# Nanobody substitutions against a Gordonia oxidoreductase

The target was an oxidoreductase from Gordonia, possibly a single domain of it: MKPVRTPLDRLRELIEASRPECEHCAAKAVLRLTYTENYWRRTLWGEVYVCADHADAEAAYRRAHGMVQEIKWL

The starting nanobody, numbered sequentially along its chain: QVQLQESGGGLVQAGGSLRLSCTVSGRLDSDDAVGWFRQAAGKGREFVAAMRWRGHSSYHTDSVKGRFTISKDSAKNTMYLQMNSLKPEDTAVYYCAHAKSLHLIVREEYVDNWGQGTQVTVSS

This is the structural model for those sequences.
Amino acid sequence: MKPVRTPLDRLRELIEASRPECEHCAAKAVLRLTYTENYWRRTLWGEVYVCADHADAEAAYRRAHGMVQEIKWL
Amino acid sequence: QVQLQESGGGLVQAGGSLRLSCTVSGRLDSDDAVGWFRQAAGKGREFVAAMRWRGHSSYHTDSVKGRFTISKDSAKNTMYLQMNSLKPEDTAVYYCAHAKSLHLIVREEYVDNWGQGTQVTVSS
């Protein structure tokens, strides 16, 4: 028997739907990485959202190409 | 094909705010990026900020960090640049731009489509 959808169930669904998707897959992101890298004579600031499975690889990539400035749990 | 239409430019005093809009028509893939370049008189066109069309990943230059915010309304197919704490140095023609990825859009030569440009003038 499926449970009845309540107002709390609807709110929970809206909150989950509002979370950004992972840069590399269809999962919802759990982290936002803020990073810098150099382009020409200027610094670029980037933001990327990743799920738990892709977080370490993304951080390593950004460290290899610049600096990770902030990691924020969503 | 992808077409871009800017609006929202104008004259504002230093310290003021403006919001630019770029309405996108045509089909974009999920990895495509839309963003903004600017060109001051007598200078080359420089990258300002961009956002991946699907999702929330973005880039911006150091010179606008903390002052400009890029966002989008997917239901309206519109990308926004909120410009706060404007300085006379921000005076330029602002162009909406489209490229096949967030990585590519930072380089003018890989921009696939341009808008017509909108003038932003910041007086002191």

All structures and effects described here were computationally predicted and assessed at the binding interface, not measured.

## Isoleucine in place of Val106

Isoleucine in place of Val106, in the nanobody's CDR3, was predicted to be neutral. Both side chains rested against the target's Tyr39 and Leu44, so the extra carbon found no new partner. Elsewhere, the nanobody's Arg107 gained a hydrogen bond to that tyrosine, while its Arg54 lost a salt bridge to the target's Glu21. The starting design remained the template for further mutants.

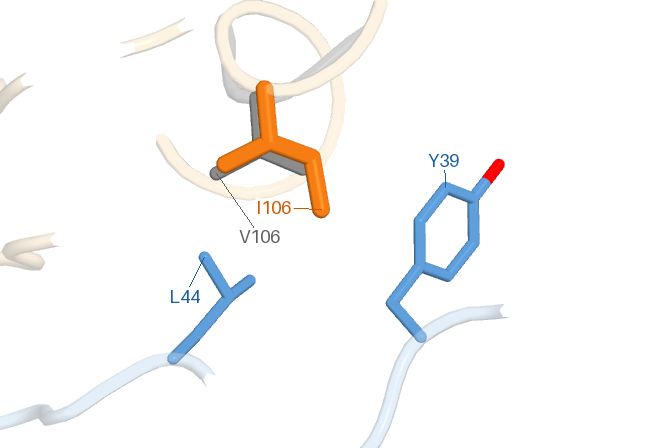
Isoleucine in place of Val106 beside the target's Tyr39 and Leu44, with the old side chain gray, the new one orange and target residues blue. Only one of the repeated predictions is pictured each time, with dashes for its possible hydrogen bonds; the description keeps to bonds found in a majority of the models.

## Lysines in place of Arg52, Ser57 and Arg107

Lysines in place of Arg52 and Ser57 in CDR2 and Arg107 in CDR3 were together computed to leave stability about unchanged. Lys52 preserved the salt bridge to the target's Glu23. Lys57 gave up serine's hydrogen bond to that glutamate and lay against it and the target's Val48, close to the like charge of the target's Arg62. Position 107 shifted from the target's Tyr39 to Trp40. Gains and losses may have cancelled, and the template was retained.

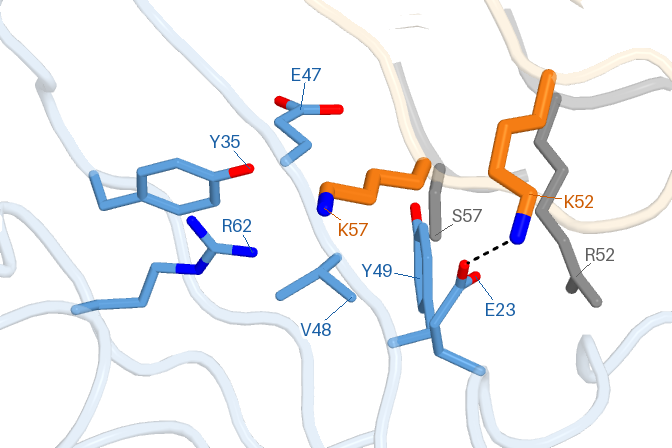
Lysines in place of Arg52 and Ser57, with target residues including Glu23, Val48 and Arg62.

## Tyrosine in place of Arg107

Exchanging Arg107 for tyrosine was predicted to have a neutral effect. The ring leaned on the target's Tyr39 as the arginine had, suggesting that this contact did not need a positive charge. The substitution was not adopted.

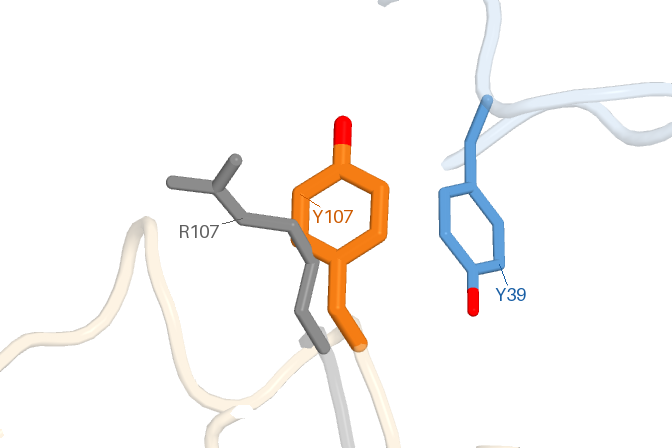
Tyrosine in place of Arg107, next to the target's Tyr39.

## Aspartate, serine and threonine in place of Ser30, Arg54 and Ser57

The mutant with aspartate in place of Ser30, serine in place of Arg54 and threonine in place of Ser57 was predicted to destabilize the complex. It could not be placed reliably on the target, so its contacts were unknown. In the template, Ser30 in CDR1 had no persistent partner, while Arg54 and Ser57 engaged the target's Glu21 and Glu23. Disturbing CDR2's hold on this acidic loop was a plausible cause, but no single substitution could be blamed. The template stood.

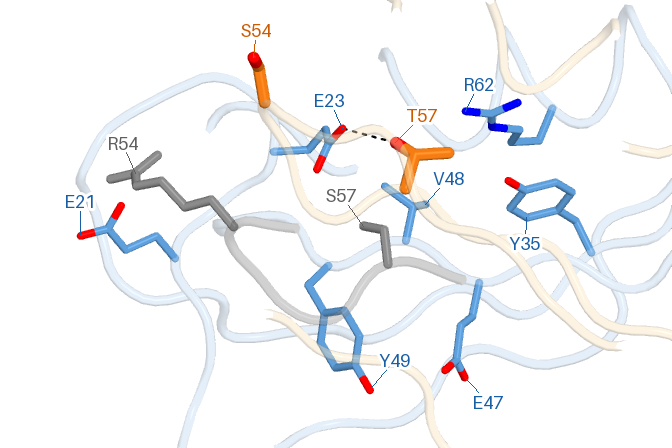
Serine in place of Arg54 and threonine in place of Ser57, with target residues including Glu21 and Glu23.

## Lysine in place of Arg107

On its own, lysine in place of Arg107 was computed to be neither favorable nor unfavorable. The lysine lost arginine's contact with the target's Tyr39 and found no steady replacement, which implied that this side chain contributed little. Arginine stayed in the template.

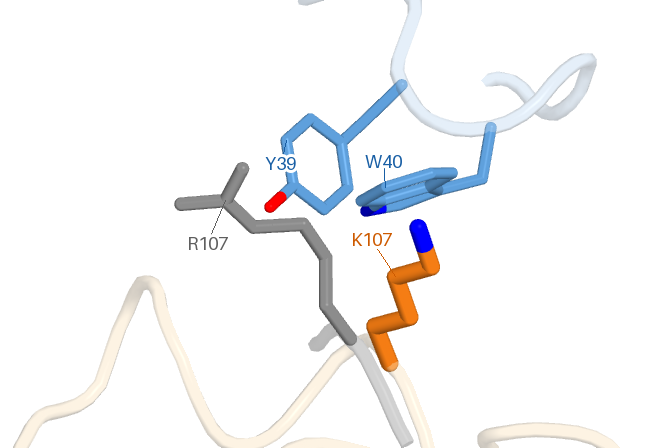
Lysine in place of Arg107, with the target's Tyr39 and Trp40.

## Glutamine, aspartate and leucine in place of Ser58, Tyr59 and Arg107

Combining glutamine in place of Ser58, aspartate in place of Tyr59 and leucine in place of Arg107 was predicted to be deleterious, and no dependable binding geometry emerged. In the template, Ser58 made a main-chain hydrogen bond with the target's Glu47. Tyr59 lay over the target's Tyr35 and Gly46 and hydrogen-bonded to Tyr35 and Glu37. Aspartate would remove that ring and bring a negative charge toward a glutamate, although the accompanying substitutions could also have done harm. None was kept.

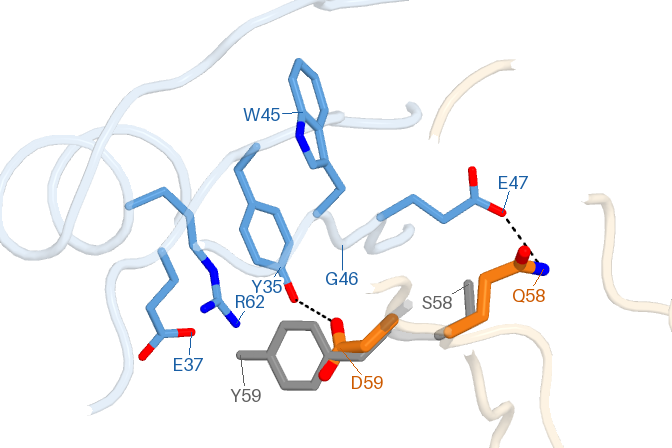
Glutamine in place of Ser58 and aspartate in place of Tyr59, with target residues including Tyr35, Glu37 and Glu47.

## Arginine, threonine and lysine in place of Ser57, Ser58 and His103

Arginine in place of Ser57, threonine in place of Ser58 and lysine in place of His103 were jointly predicted to stabilize the complex. Arg57 replaced serine's hydrogen bond to the target's Glu23 with a salt bridge and lay along the target's Val48, though it also approached the target's positively charged Arg62. Thr58 preserved the main-chain bond to the target's Glu47. In CDR3, Lys103 reached the target's Tyr39, where histidine had made no lasting contact.

These additions apparently outweighed several losses, including the bridge from the nanobody's Arg54 to the target's Glu21, but the credit could not be divided among the substitutions. This mutant became the template.

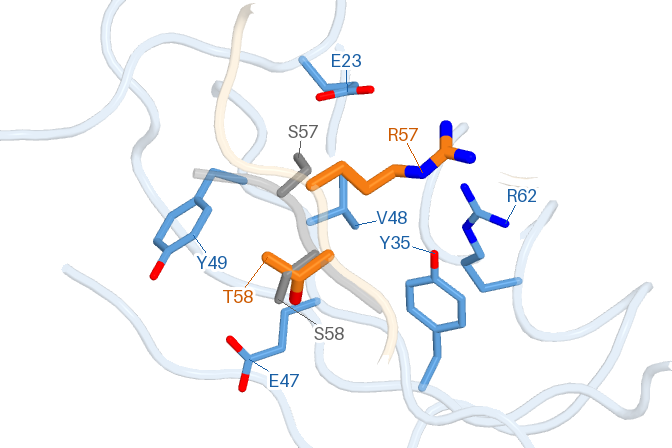
Arginine in place of Ser57 and threonine in place of Ser58, with target residues including Glu23, Glu47, Val48 and Arg62.

## Valine in place of Arg107

With valine in place of Arg107, the predicted effect was neutral. In the new template the arginine rested on the target's Trp40, and the small hydrophobic side chain did the same. The nanobody's Arg57 gained a hydrogen bond to the target's Tyr35 without evident benefit, and the template was unchanged.

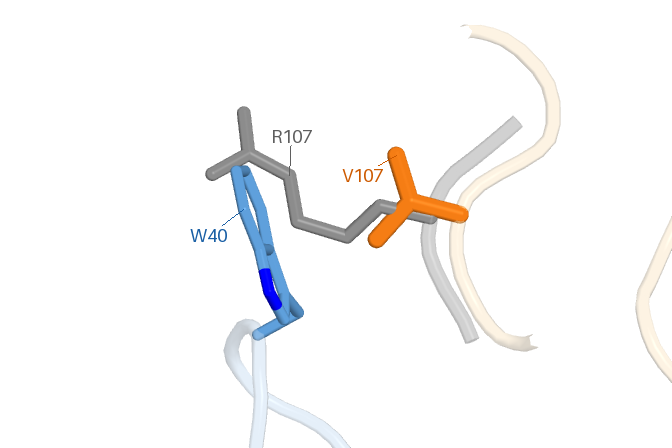
Valine in place of Arg107, beside the target's Trp40.

## Asparagine in place of Thr58

Asparagine in place of Thr58 was computed to make no appreciable difference. It kept the main-chain bond to the target's Glu47 and added a further hydrogen bond and some packing against that residue. Polar contacts must repay the cost of displacing water, which may be why these brought no gain. Threonine was retained.

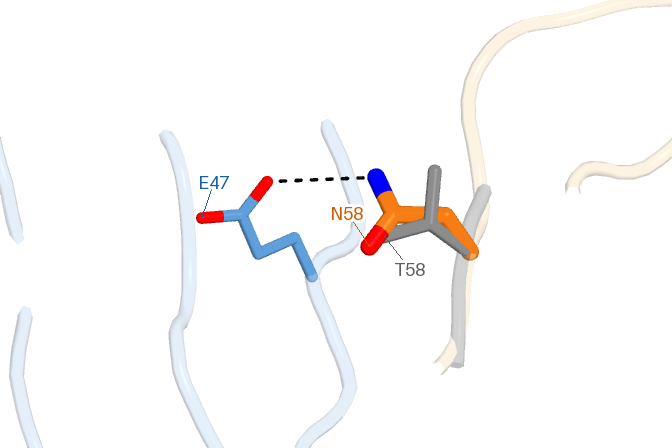
Asparagine in place of Thr58, alongside the target's Glu47.

## Glutamine in place of Thr58

Glutamine in place of Thr58 was computed to be unfavorable. The model no longer settled on a convincing complex, so the fate of the bond to the target's Glu47 could not be read. Since serine, threonine and asparagine had all been accommodated, the longer side chain may have fitted poorly beside this strand. It could also have contributed to the result for the earlier mutant containing Gln58. The template kept threonine.

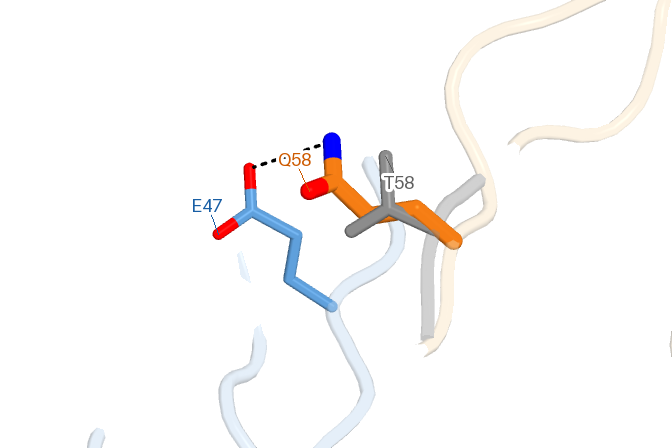
Glutamine in place of Thr58, with the target's Glu47.

## Serine in place of Arg107

Shortening Arg107 to serine was predicted to be neutral. The contact with the target's Trp40 disappeared, and serine only grazed the target's Tyr39 and Arg42. Basic, aromatic, aliphatic and small polar residues had now fared alike here, as expected of a peripheral position. The substitution was not carried forward.

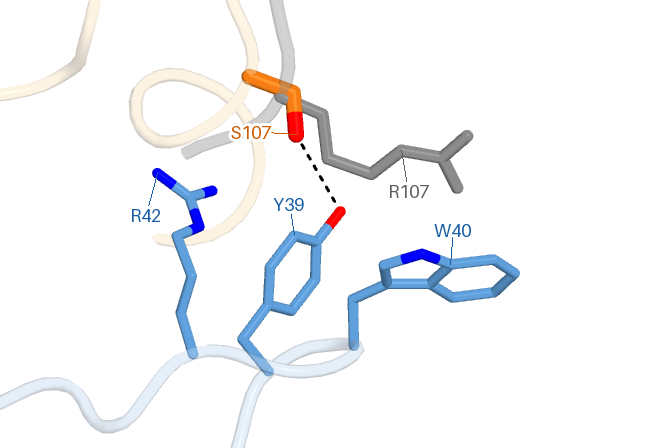
Serine in place of Arg107, with the target's Tyr39, Trp40 and Arg42.

## Asparagine in place of His56

Asparagine in place of His56, in CDR2, was predicted to be beneficial. It maintained histidine's contacts with the target's Pro20 and Tyr49 and added a hydrogen bond from its backbone to the target's Glu23. The smaller residue may have let the loop seat more closely. The gain came even though the nanobody's Arg57 lost its salt bridge to that glutamate. Asn56 entered the template.

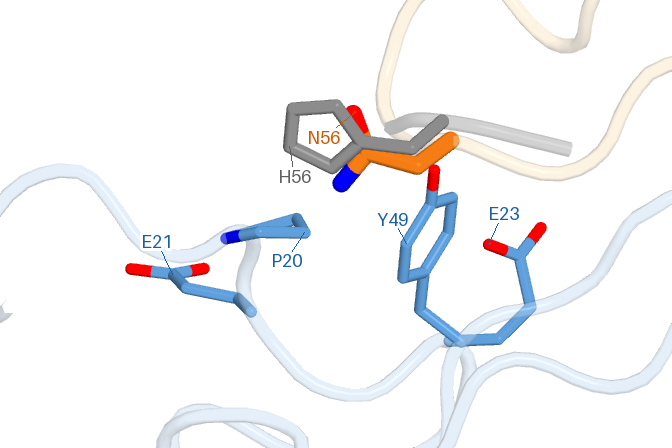
Asparagine in place of His56, among the target's Pro20, Glu21, Glu23 and Tyr49.

## Asparagine in place of Asp31

In CDR1, asparagine in place of Asp31 was predicted to destabilize the complex. Neither residue touched the target consistently, so the contacts offered no explanation. An indirect effect on loop shape or overall charge was possible. Aspartate was kept.

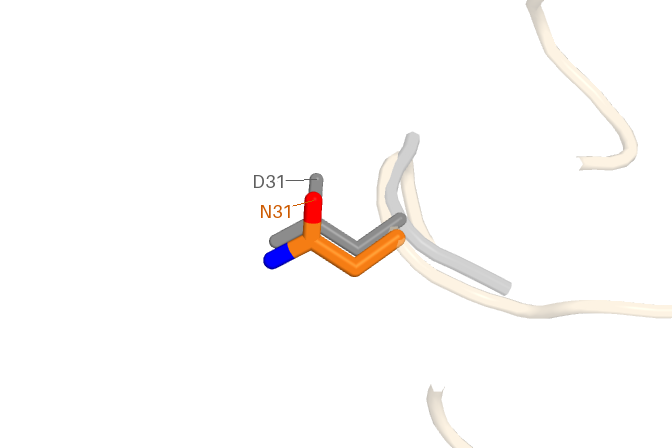
Asparagine in place of Asp31, with no target residue near enough to be drawn.

## Lysine in place of Arg54

Lysine in place of Arg54 was computed to be strongly favorable. Neither the template's arginine nor the lysine had a steady partner on the target, and the changes appeared at the nearby Asn56 of CDR2. That residue left the target's Pro20, came against Glu23 and gained hydrogen bonds to the target's backbone at Glu21 and Tyr49. Lysine probably acted indirectly, allowing a loop conformation in which the asparagine could bridge a target loop and strand. This mutant became the template.

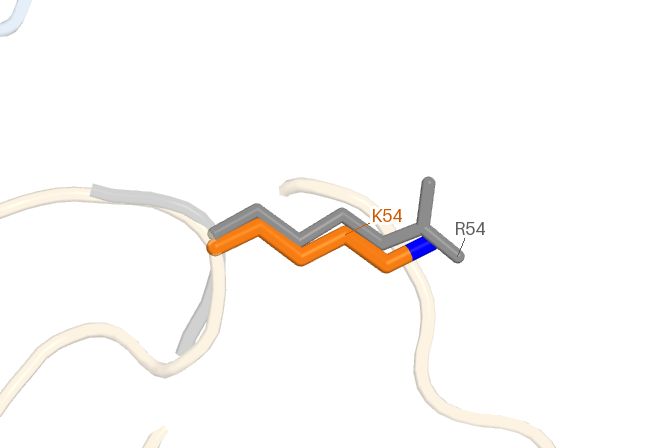
Lysine in place of Arg54, with no target residue close enough to appear.

## Glycine in place of Asn56

Replacing Asn56 with glycine was predicted to be highly deleterious. The backbone bond to the target's Glu23 survived, but the hydrogen bonds to Glu21 and Tyr49 and all packing at this position vanished. The nanobody's Arg57 also lost a salt bridge it had by then formed with the target's Glu58, and its Tyr59 lost a hydrogen bond to the target's Tyr35. The asparagine side chain thus appeared to anchor much of CDR2, and it stayed in the template.

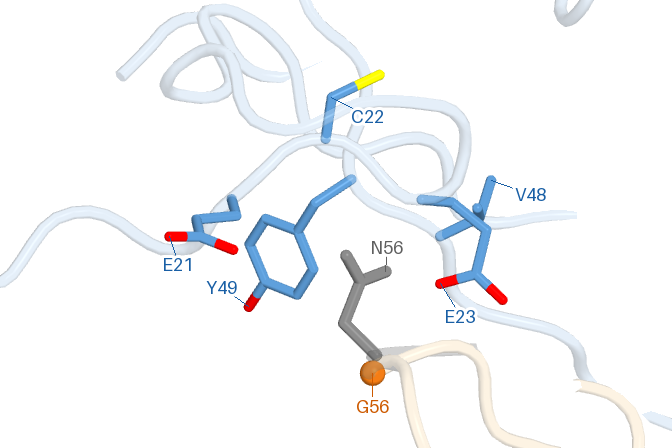
Glycine in place of Asn56, with target residues including Glu21, Glu23 and Tyr49.

## Tyrosine, phenylalanine and valine in place of Arg57, Tyr59 and Lys103

Tyrosine in place of Arg57, phenylalanine in place of Tyr59 and valine in place of Lys103 were together predicted to destabilize the complex severely, leaving no trustworthy model of it. Tyrosine could not reproduce arginine's salt bridge to the target's Glu58, and phenylalanine lacked the hydroxyl suited to bonding with the target's Tyr35 and Glu37. Lys103 had bonded to the target's Tyr39 through its backbone, so the effect of valine was harder to anticipate. The individual costs remained unresolved, and the mutant was set aside.

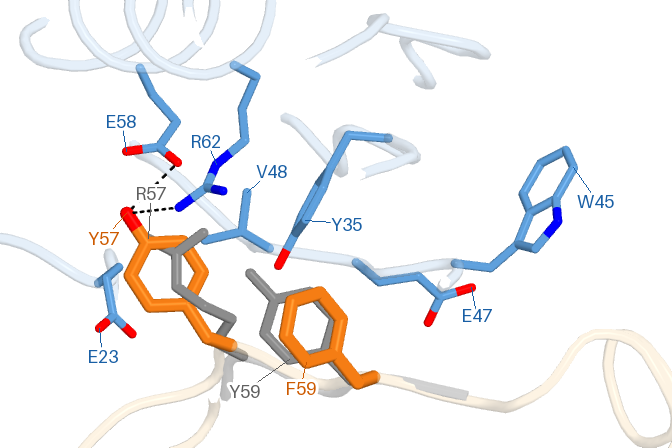
Tyrosine in place of Arg57 and phenylalanine in place of Tyr59, with target residues including Glu23, Tyr35 and Glu58.

## The resulting design and the target's preferences

The best design carried Lys54, Asn56, Arg57, Thr58 and Lys103, and was predicted, with a confidently modelled interface, to form a far more stable complex than the starting nanobody: QVQLQESGGGLVQAGGSLRLSCTVSGRLDSDDAVGWFRQAAGKGREFVAAMRWKGNRTYHTDSVKGRFTISKDSAKNTMYLQMNSLKPEDTAVYYCAHAKSLKLIVREEYVDNWGQGTQVTVSS

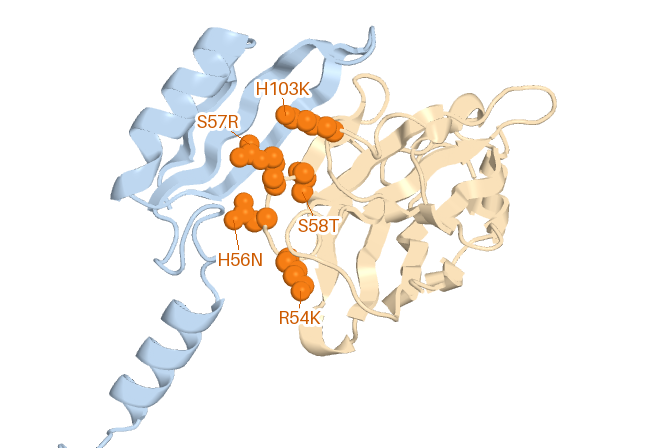
The whole final complex, with the target pale blue, the nanobody pale orange and side chains that differ from the start as orange spheres.

The predictions favored an interface centered on CDR2. The clearest preferences were asparagine at position 56, bonding to the target's backbone at Glu21 and Tyr49, and lysine at 54, apparently supporting it. Position 58 suited a compact polar residue that preserved main-chain pairing with the target's Glu47. The best model also used arginines at 52 and 57 against the target's Glu23 and Glu58, tyrosine at 59 against its Tyr35 and Glu37, and lysine at 103 near its Tyr39, although none of these was tested alone.

Around this core, the nanobody's Phe47 and Val106 covered the target's Leu44, and its framework residues His60, Asp62 and Lys65 engaged the target's Trp45. Position 106 accepted valine or isoleucine, and 107 tolerated every single substitution tried. The predictions argued against glycine at 56, glutamine at 58 and asparagine at 31, and, less specifically, against combinations that removed the tyrosine at 59.